The target was a TetR/AcrR family transcriptional regulator from Pedobacter, the transcriptional repressor for the nem operon.

Target sequence: MARNKEFDPTEKLEKARDLFWEKGYHATSMQDLVSQMKVNRGSMYDTYGDKHQLFIESLQNYARETYSEYKKAAIGEKSPFKSIELIIKKAIERSFEEEKVCMIVKSSFEMAPLDNDVKEILKQLSNALISIFEDLIGKAQQAGEMSIDKNARQSAQFIVGSFAGLWQMQALYNDRTMVEQMAKSTLDSLK

Starting nanobody, numbered sequentially along the chain: QVQLQESGGGSVQAGGSLRLSCVASGSISKIEGMDWYRQAPGKQRELVAGISRRHRRLYGDFVKGRFTISRDNAKNTVYLQMDSLKPEDTAVYYCAAETYVTMFTEDTYWGHGTQVTVSS

This is the structural model for those sequences.
Amino acid sequence: MARNKEFDPTEKLEKARDLFWEKGYHATSMQDLVSQMKVNRGSMYDTYGDKHQLFIESLQNYARETYSEYKKAAIGEKSPFKSIELIIKKAIERSFEEEKVCMIVKSSFEMAPLDNDVKEILKQLSNALISIFEDLIGKAQQAGEMSIDKNARQSAQFIVGSFAGLWQMQALYNDRTMVEQMAKSTLDSLK
Amino acid sequence: QVQLQESGGGSVQAGGSLRLSCVASGSISKIEGMDWYRQAPGKQRELVAGISRRHRRLYGDFVKGRFTISRDNAKNTVYLQMDSLKPEDTAVYYCAAETYVTMFTEDTYWGHGTQVTVSS
Repeated sequence: MARNKEFDPTEKLEKARDLFWEKGYHATSMQDLVSQMKVNRGSMYDTYGDKHQLFIESLQNYARETYSEYKKAAIGEKSPFKSIELIIKKAIERSFEEEKVCMIVKSSFEMAPLDNDVKEILKQLSNALISIFEDLIGKAQQAGEMSIDKNARQSAQFIVGSFAGLWQMQALYNDRTMVEQMAKSTLDSLK
Repeated sequence: QVQLQESGGGSVQAGGSLRLSCVASGSISKIEGMDWYRQAPGKQRELVAGISRRHRRLYGDFVKGRFTISRDNAKNTVYLQMDSLKPEDTAVYYCAAETYVTMFTEDTYWGHGTQVTVSS
């Protein structure tokens, strides 16, 4: 049984993810993936399966990283409302520093209507992010920072749903100030 | 399942520098992020810096550009370069690693900590 000692499956998966993130699922060929990952086609199939399975694993990898970053973004902040602001601020920073729009939003429009496996992964991440904001909104309401007249879950769903608009405007205008002001307006409406 | 070993702590004068290192071993393939936290006596543990596998960095507000986190994925090692140290930076510094269990369930593993003491 021969193994490539220099082949780190996690490292190669991240290279595939970045290519899918940049080009999208349908525009990325297996030849593109072989070139980017620097892994022969046989080894790629043996390790990851076909293009679809590789995309699924790439999307899961992206989702885990995204969730971890949201969970950590406000550690140490005592105000639940400021925690919400900080998470969104760091999500915007990440999006502009990466020079790529959110893979969740891109995949939602490209893949989810016709691919139930992709749709389920995207729903799981969306629900996980909604839960983060729902918990913080509930705490902000208890602390008097946000109105108790608004449903915490519905407000969290609104925040997460609004990200599609942020990333769309980033894709069209590449204007961080515009995107930051849109996010501020969204949060102000939920107070 | 993940073991973390910190090194590089010690005593320095105010204005000095230290470089902390943390080596991860064990089930390292599932590590998503590595971080440095600190805890001074009588205070809560607070995030100093975190770094993802893709080298995305975050810093606690108190860092103000004085500390730099970096990561060598091949060596499974994270570093914290601490410059312009102040007496209020005196604390036990802990390495942490986040591993996934499911897509959205993580375990956090902690090192034993290394003492940093900054004297006036």

All structures and outcomes below came from computational prediction, and none was measured in an assay.

## Round 1: positions 103 and 106

Changing the nanobody's methionine 103 to leucine and glutamate 106 to proline, both in CDR3, was predicted to be helpful. Leu103 kept the methionine's packing against target Gln60, Arg64 and Gln124 but no longer reached Ala63 or Ile121. Pro106 gave up a hydrogen bond to target Ser68. These losses did not explain the gain, although proline may have stiffened the loop. The variant became the parent.

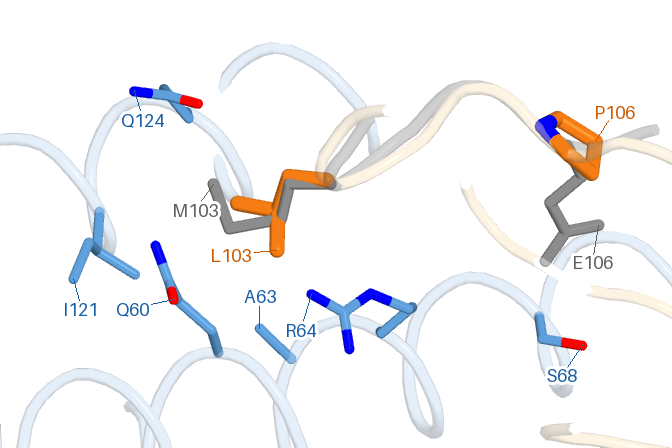
Methionine 103 to leucine and glutamate 106 to proline near target Gln60, Arg64, Ser68 and Gln124, with old side chains gray, new ones orange and target residues blue. Throughout, dashed lines are the polar contacts of just the one model drawn; the description keeps to bonds found in a majority of the models.

## Round 2: positions 32, 100 and 102

With glutamate 32 to phenylalanine in CDR1, and tyrosine 100 to phenylalanine and threonine 102 to glycine in CDR3, the design scored above the parent. Phe32 traded a salt bridge with target Arg64 for packing against both Arg64 and Asn61. Phe100 retained the tyrosine's contact with Arg64 and added target Tyr67. Thr102 had only grazed Arg64, whereas Gly102 hydrogen-bonded to it through the backbone. Aromatic rings can lie well against arginine, which may have contributed. All three replacements were carried forward.

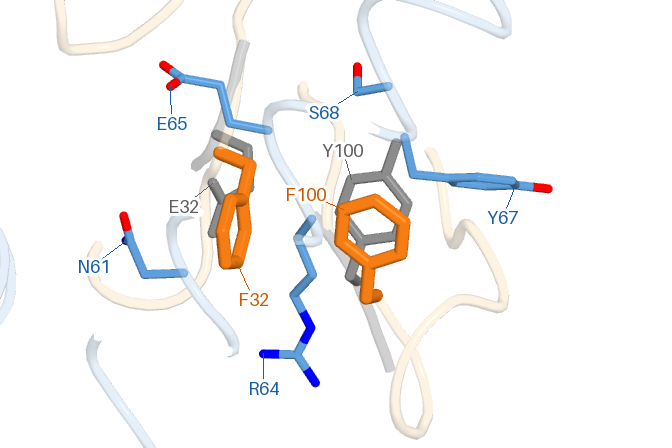
Tyrosine 100 to phenylalanine and glutamate 32 to phenylalanine beside target Asn61, Arg64 and Tyr67.

## Round 3: positions 29, 32 and 52

Serine 29 to tryptophan and phenylalanine 32 to arginine in CDR1, with serine 52 to alanine in CDR2, made the nanobody far less likely to bind, by the model. It could not be placed reliably on the target. In the parent, the Ser29 backbone had hydrogen-bonded to target Thr10, and Ser52 to target Glu65. Alanine lacked the hydroxyl for the latter bond, and the new arginine risked repulsion from target Arg64. The variant was dropped.

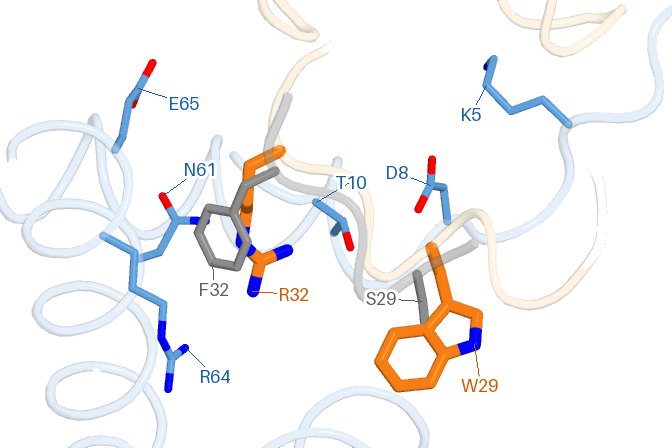
Serine 29 to tryptophan and phenylalanine 32 to arginine near target Thr10, Asn61 and Arg64.

## Round 4: positions 28 and 104

Isoleucine 28 to glutamine in CDR1 and phenylalanine 104 to histidine in CDR3 were expected to hurt severely. No dependable complex emerged, and the parent stood. Ile28 had made no lasting contact, but Phe104 had nestled among target Ala63, Arg64, Tyr67, Gln124, Leu125 and Ala128. Putting a smaller, polar ring into this largely hydrophobic site was the likelier cause.

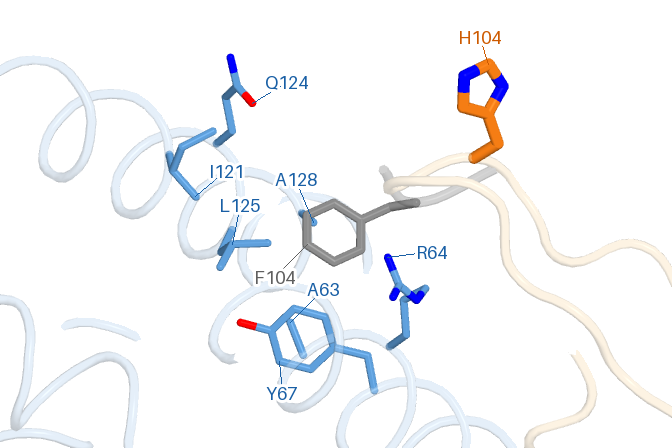
Phenylalanine 104 to histidine among target Ala63, Tyr67, Leu125 and Ala128.

## Round 5: positions 54 and 100

Arginine 54 to leucine in CDR2, paired with phenylalanine 100 to leucine, scored far below the parent. The binding mode became uncertain. Arg54 had formed salt bridges with target Glu65 and Glu98, while lying close to the like-charged Arg17 and Arg94. Leucine offered these charged residues no polar partner, and position 100 lost the ring that had rested on target Arg64 and Tyr67. Either could have mattered, and neither replacement was kept.

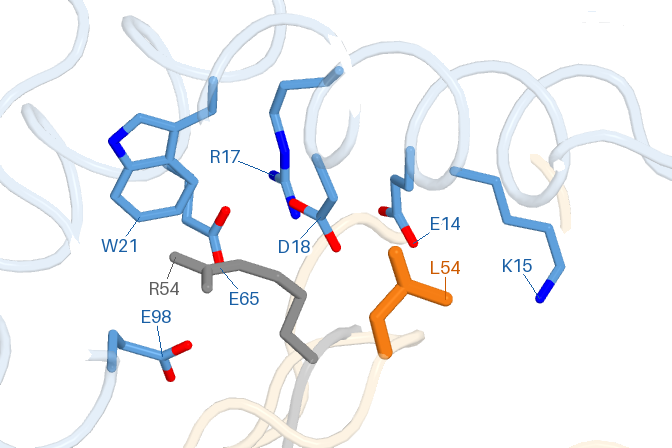
Arginine 54 to leucine near target Arg17, Glu65 and Glu98.

## Round 6: positions 100 and 102

The model rated phenylalanine 100 to glutamine with glycine 102 to tryptophan as very harmful. It found no convincing placement, so the pair was discarded. Glutamine removed the aromatic surface facing target Arg64 and Tyr67, and tryptophan may have crowded the spot where the Gly102 backbone had met Arg64.

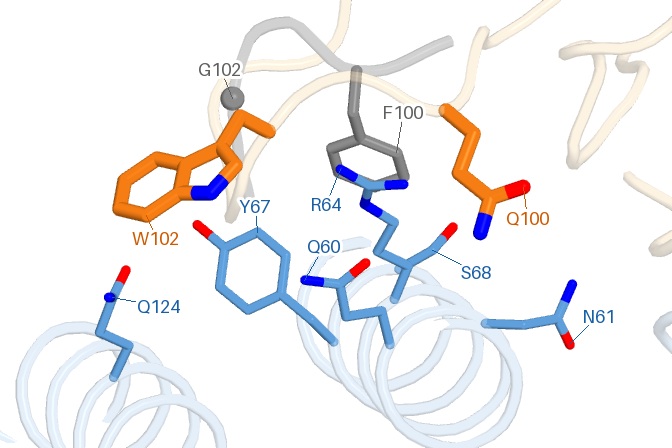
Phenylalanine 100 to glutamine and glycine 102 to tryptophan, laid onto the parent's pose near target Asn61, Arg64 and Tyr67.

## Round 7: positions 52 and 100

A variant carrying serine 52 to tyrosine and phenylalanine 100 to isoleucine was much less likely to bind, by the model. Its position on the target was unresolved. Tyrosine was probably too long to reproduce the serine's hydrogen bond to target Glu65, and branched isoleucine could not present a flat face to target Arg64 and Tyr67. The parent was retained.

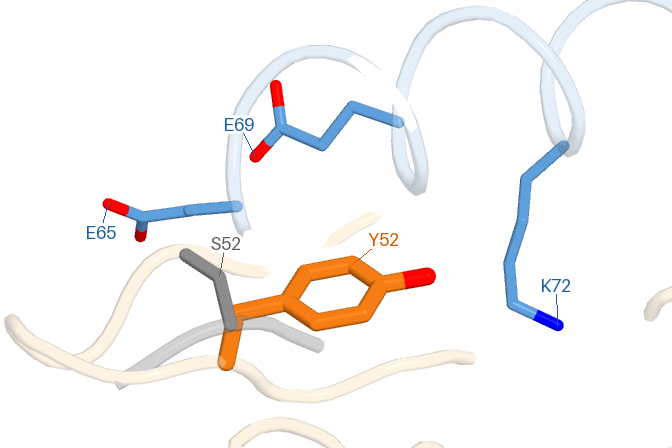
Serine 52 to tyrosine near target Glu65, Glu69 and Lys72.

## Round 8: positions 32 and 98

Phenylalanine 32 to glycine, together with glutamate 98 to glutamine in CDR3, was predicted to be strongly harmful. Gly32 lost the packing on target Asn61 and Arg64. The nanobody's Glu98 had held a salt bridge to target Lys72 and a hydrogen bond to Ser68, whereas neutral glutamine made only a hydrogen bond to Lys72. Phe100 also left target Tyr67, and Gly102 and Leu103 lost their backbone bonds to Arg64, suggesting that CDR3 had shifted. Both replacements were rejected.

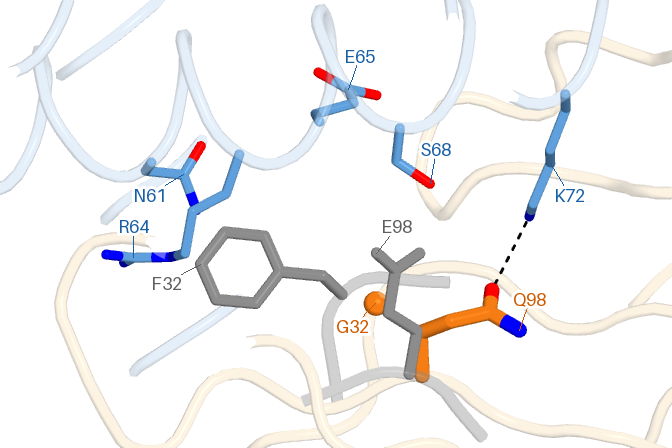
Glutamate 98 to glutamine and phenylalanine 32 to glycine near target Asn61, Arg64, Ser68 and Lys72.

## Round 9: positions 54 and 55

Two CDR2 replacements, arginine 54 to serine and histidine 55 to glycine, were expected to help. Ser54 gave up the arginine's salt bridges but hydrogen-bonded to target Glu65 and, through its backbone, to Glu14. It also removed a positive charge from beside target Arg17 and Arg94, which plausibly relieved repulsion. Neither residue at position 55 engaged the target steadily. Elsewhere, Phe32 gained packing on Glu65, Tyr37 took over from Leu47 in packing on target Ile75, and Arg53 lost its salt bridge to Glu14. This design became the parent.

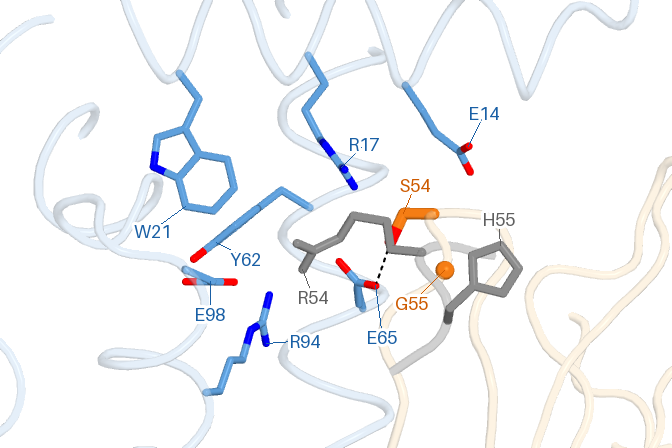
Arginine 54 to serine and histidine 55 to glycine near target Glu14, Arg17, Glu65 and Arg94.

## Round 10: positions 30, 58 and 108

Lysine 30 to arginine in CDR1, leucine 58 to isoleucine in CDR2 and threonine 108 to asparagine in CDR3 together scored below the parent. Of the three positions, only 58 held steady target contacts. Leucine had packed on target Glu69 and Lys90, whereas isoleucine met Glu69 and Lys72. Framework Leu47 lost its packing on target Lys72 and its backbone hydrogen bond to Ile75, perhaps because isoleucine branches closer to the main chain. The set was not adopted.

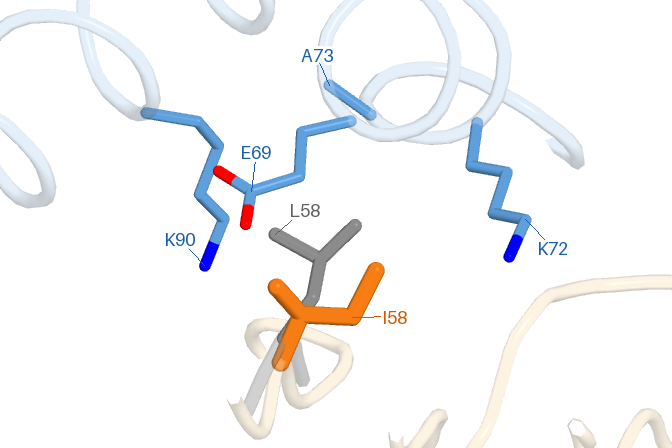
Leucine 58 to isoleucine near target Glu69, Lys72 and Lys90.

## Round 11: positions 52 and 102

Serine 52 to threonine with glycine 102 to serine was predicted to be harmless, scoring about level with the parent. Thr52 preserved both the hydrogen bond and the packing with target Glu65, as expected of another small hydroxyl side chain. Ser102 lost the backbone bond to target Arg64, possibly offset by new Leu103 packing on Arg64 and a salt bridge from Arg56 to Glu65. The parent remained unchanged.

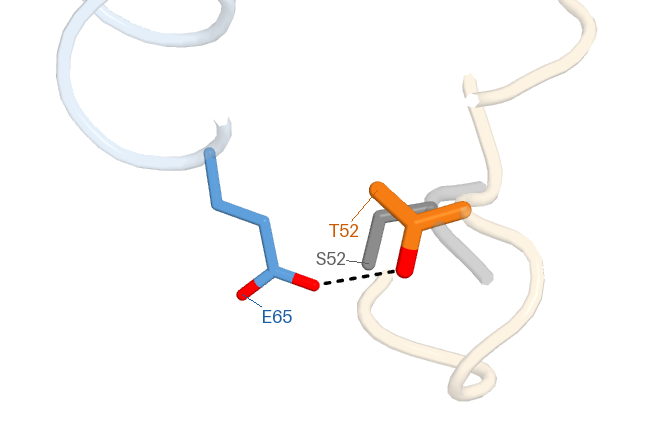
Serine 52 to threonine beside target Glu65.

## Round 12: positions 58, 105 and 107

Combining leucine 58 to isoleucine with threonine 105 to glutamate and aspartate 107 to valine, the latter two in CDR3, was expected to hurt. Positions 105 and 107 had no stable contacts before or after. Ile58 exchanged target Glu69 and Lys90 for Lys72, Ser52 lost its packing on target Glu65, and Leu47 again lost its hold on Lys72 and Ile75. The recurrence pointed to isoleucine, although it had not been tested alone. The variant was set aside.

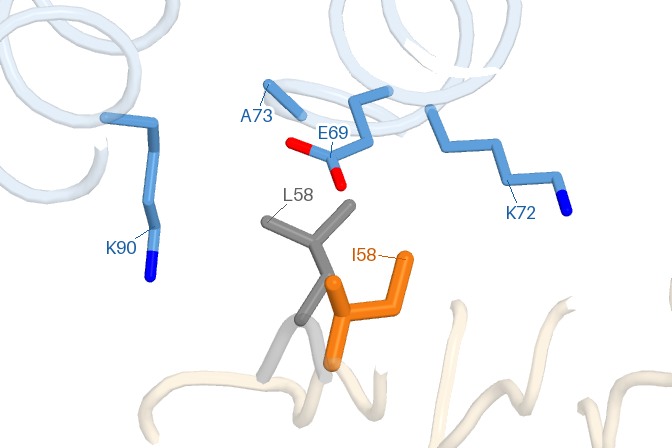
Leucine 58 to isoleucine beside target Glu69, Lys72, Ala73 and Lys90.

## Round 13: positions 32 and 103

Phenylalanine 32 to tyrosine and leucine 103 to alanine left the design far below the parent in score. Tyr32 still packed on target Asn61 and Arg64 and added a hydrogen bond to Arg64, but lost Glu65. Ala103 kept the backbone bond to Arg64 yet no longer reached target Gln60 or Gln124. That lost packing may have outweighed the extra bond, and Leu47 also came away from target Lys72 and Ile75. Neither change was carried forward.

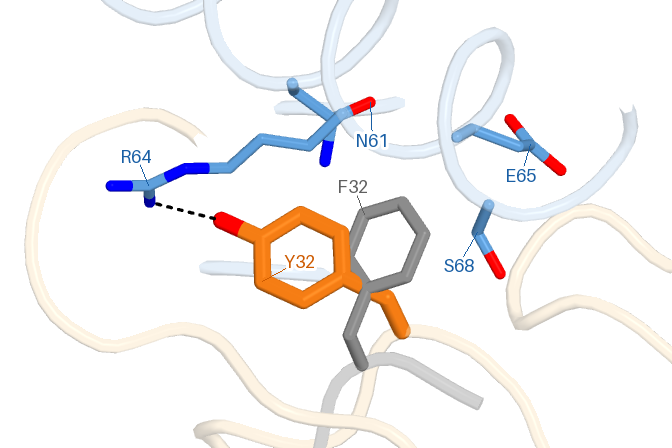
Phenylalanine 32 to tyrosine near target Asn61, Arg64 and Glu65.

## Round 14: positions 104 and 106

By the model, phenylalanine 104 to valine with proline 106 to serine made binding much less likely. Val104 still touched target Ala63, Tyr67 and Ala128 but lost Arg64, Gln124 and Leu125, suggesting that hydrophobicity without bulk was insufficient. Pro106 had by now come to rest on target Tyr67, a contact that serine lacked. Phe32 also slid from target Arg64 and Glu65 toward Ser68. The parent was kept.

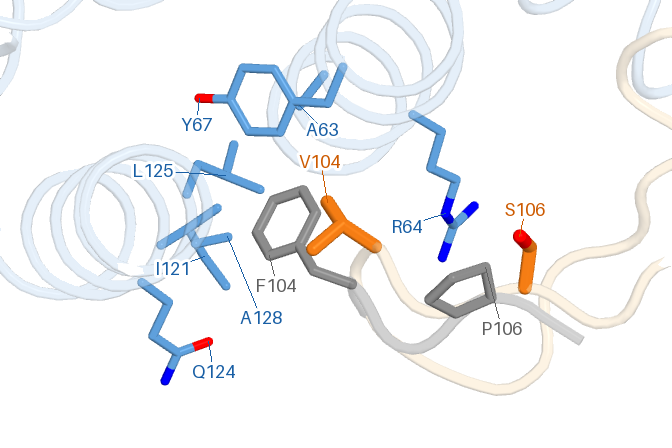
Phenylalanine 104 to valine and proline 106 to serine near target Tyr67, Gln124, Leu125 and Ala128.

## Round 15: positions 56 and 58

Arginine 56 to serine and leucine 58 to isoleucine, both in CDR2, were predicted to be very harmful. No trustworthy complex was obtained, and the variant was dropped. Arg56 had formed salt bridges with target Glu69 and Glu97 and lain against Glu65 and Arg94, despite sharing the latter's charge. Serine had neither that reach nor that charge. Earlier Ile58 variants had suffered less, so losing the arginine probably deepened the decline.

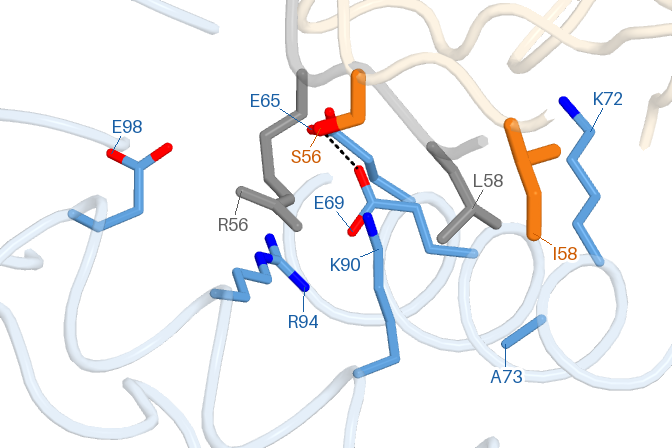
Arginine 56 to serine and leucine 58 to isoleucine near target Glu65, Glu69, Lys90 and Arg94.

## Final design and target preferences

The best design came from round 9 and also carried the replacements of rounds 1 and 2. It scored far above the starting nanobody, with a confidently predicted interface.

Final sequence: QVQLQESGGGSVQAGGSLRLSCVASGSISKIFGMDWYRQAPGKQRELVAGISRSGRRLYGDFVKGRFTISRDNAKNTVYLQMDSLKPEDTAVYYCAAETFVGLFTPDTYWGHGTQVTVSS

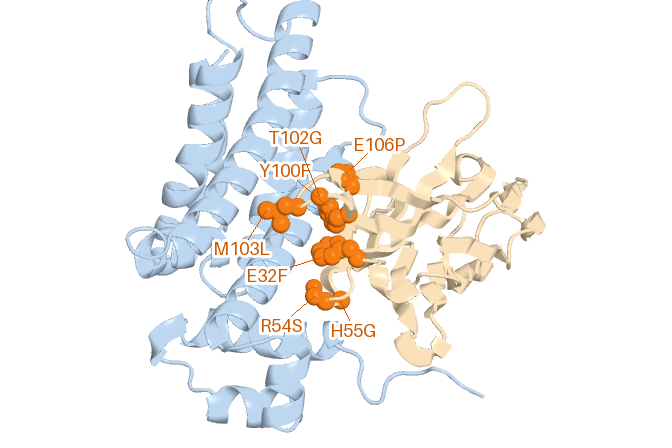
The final complex, with the target pale blue, the nanobody pale orange and side chains differing from the start shown as orange spheres.

Because replacements were always combined, preferences at single positions remained inferences. Around target Arg64 and Tyr67, the predictions favored phenylalanine at nanobody positions 32 and 100, a small residue at 102 and proline at 106. They favored leucine at 103 against target Gln60 and Gln124, and a large hydrophobic ring at 104 reaching Leu125 and Ala128.

Polar contacts carried much of the remaining interface. The predictions favored small hydroxyl side chains at nanobody positions 52 and 54 facing target Glu65, arginine at 56 for target Glu69 and Glu97, and glutamate at 98 for target Lys72. That lysine also paired with nanobody Asp35, while Leu58 and framework Leu47 covered target Lys90 and Ile75, respectively.

The changes to avoid, by the model, were loss of the rings at 32, 100 or 104, a polar ring at 104, truncation at 56 or 103, bulk at 52 or 102, and isoleucine at 58.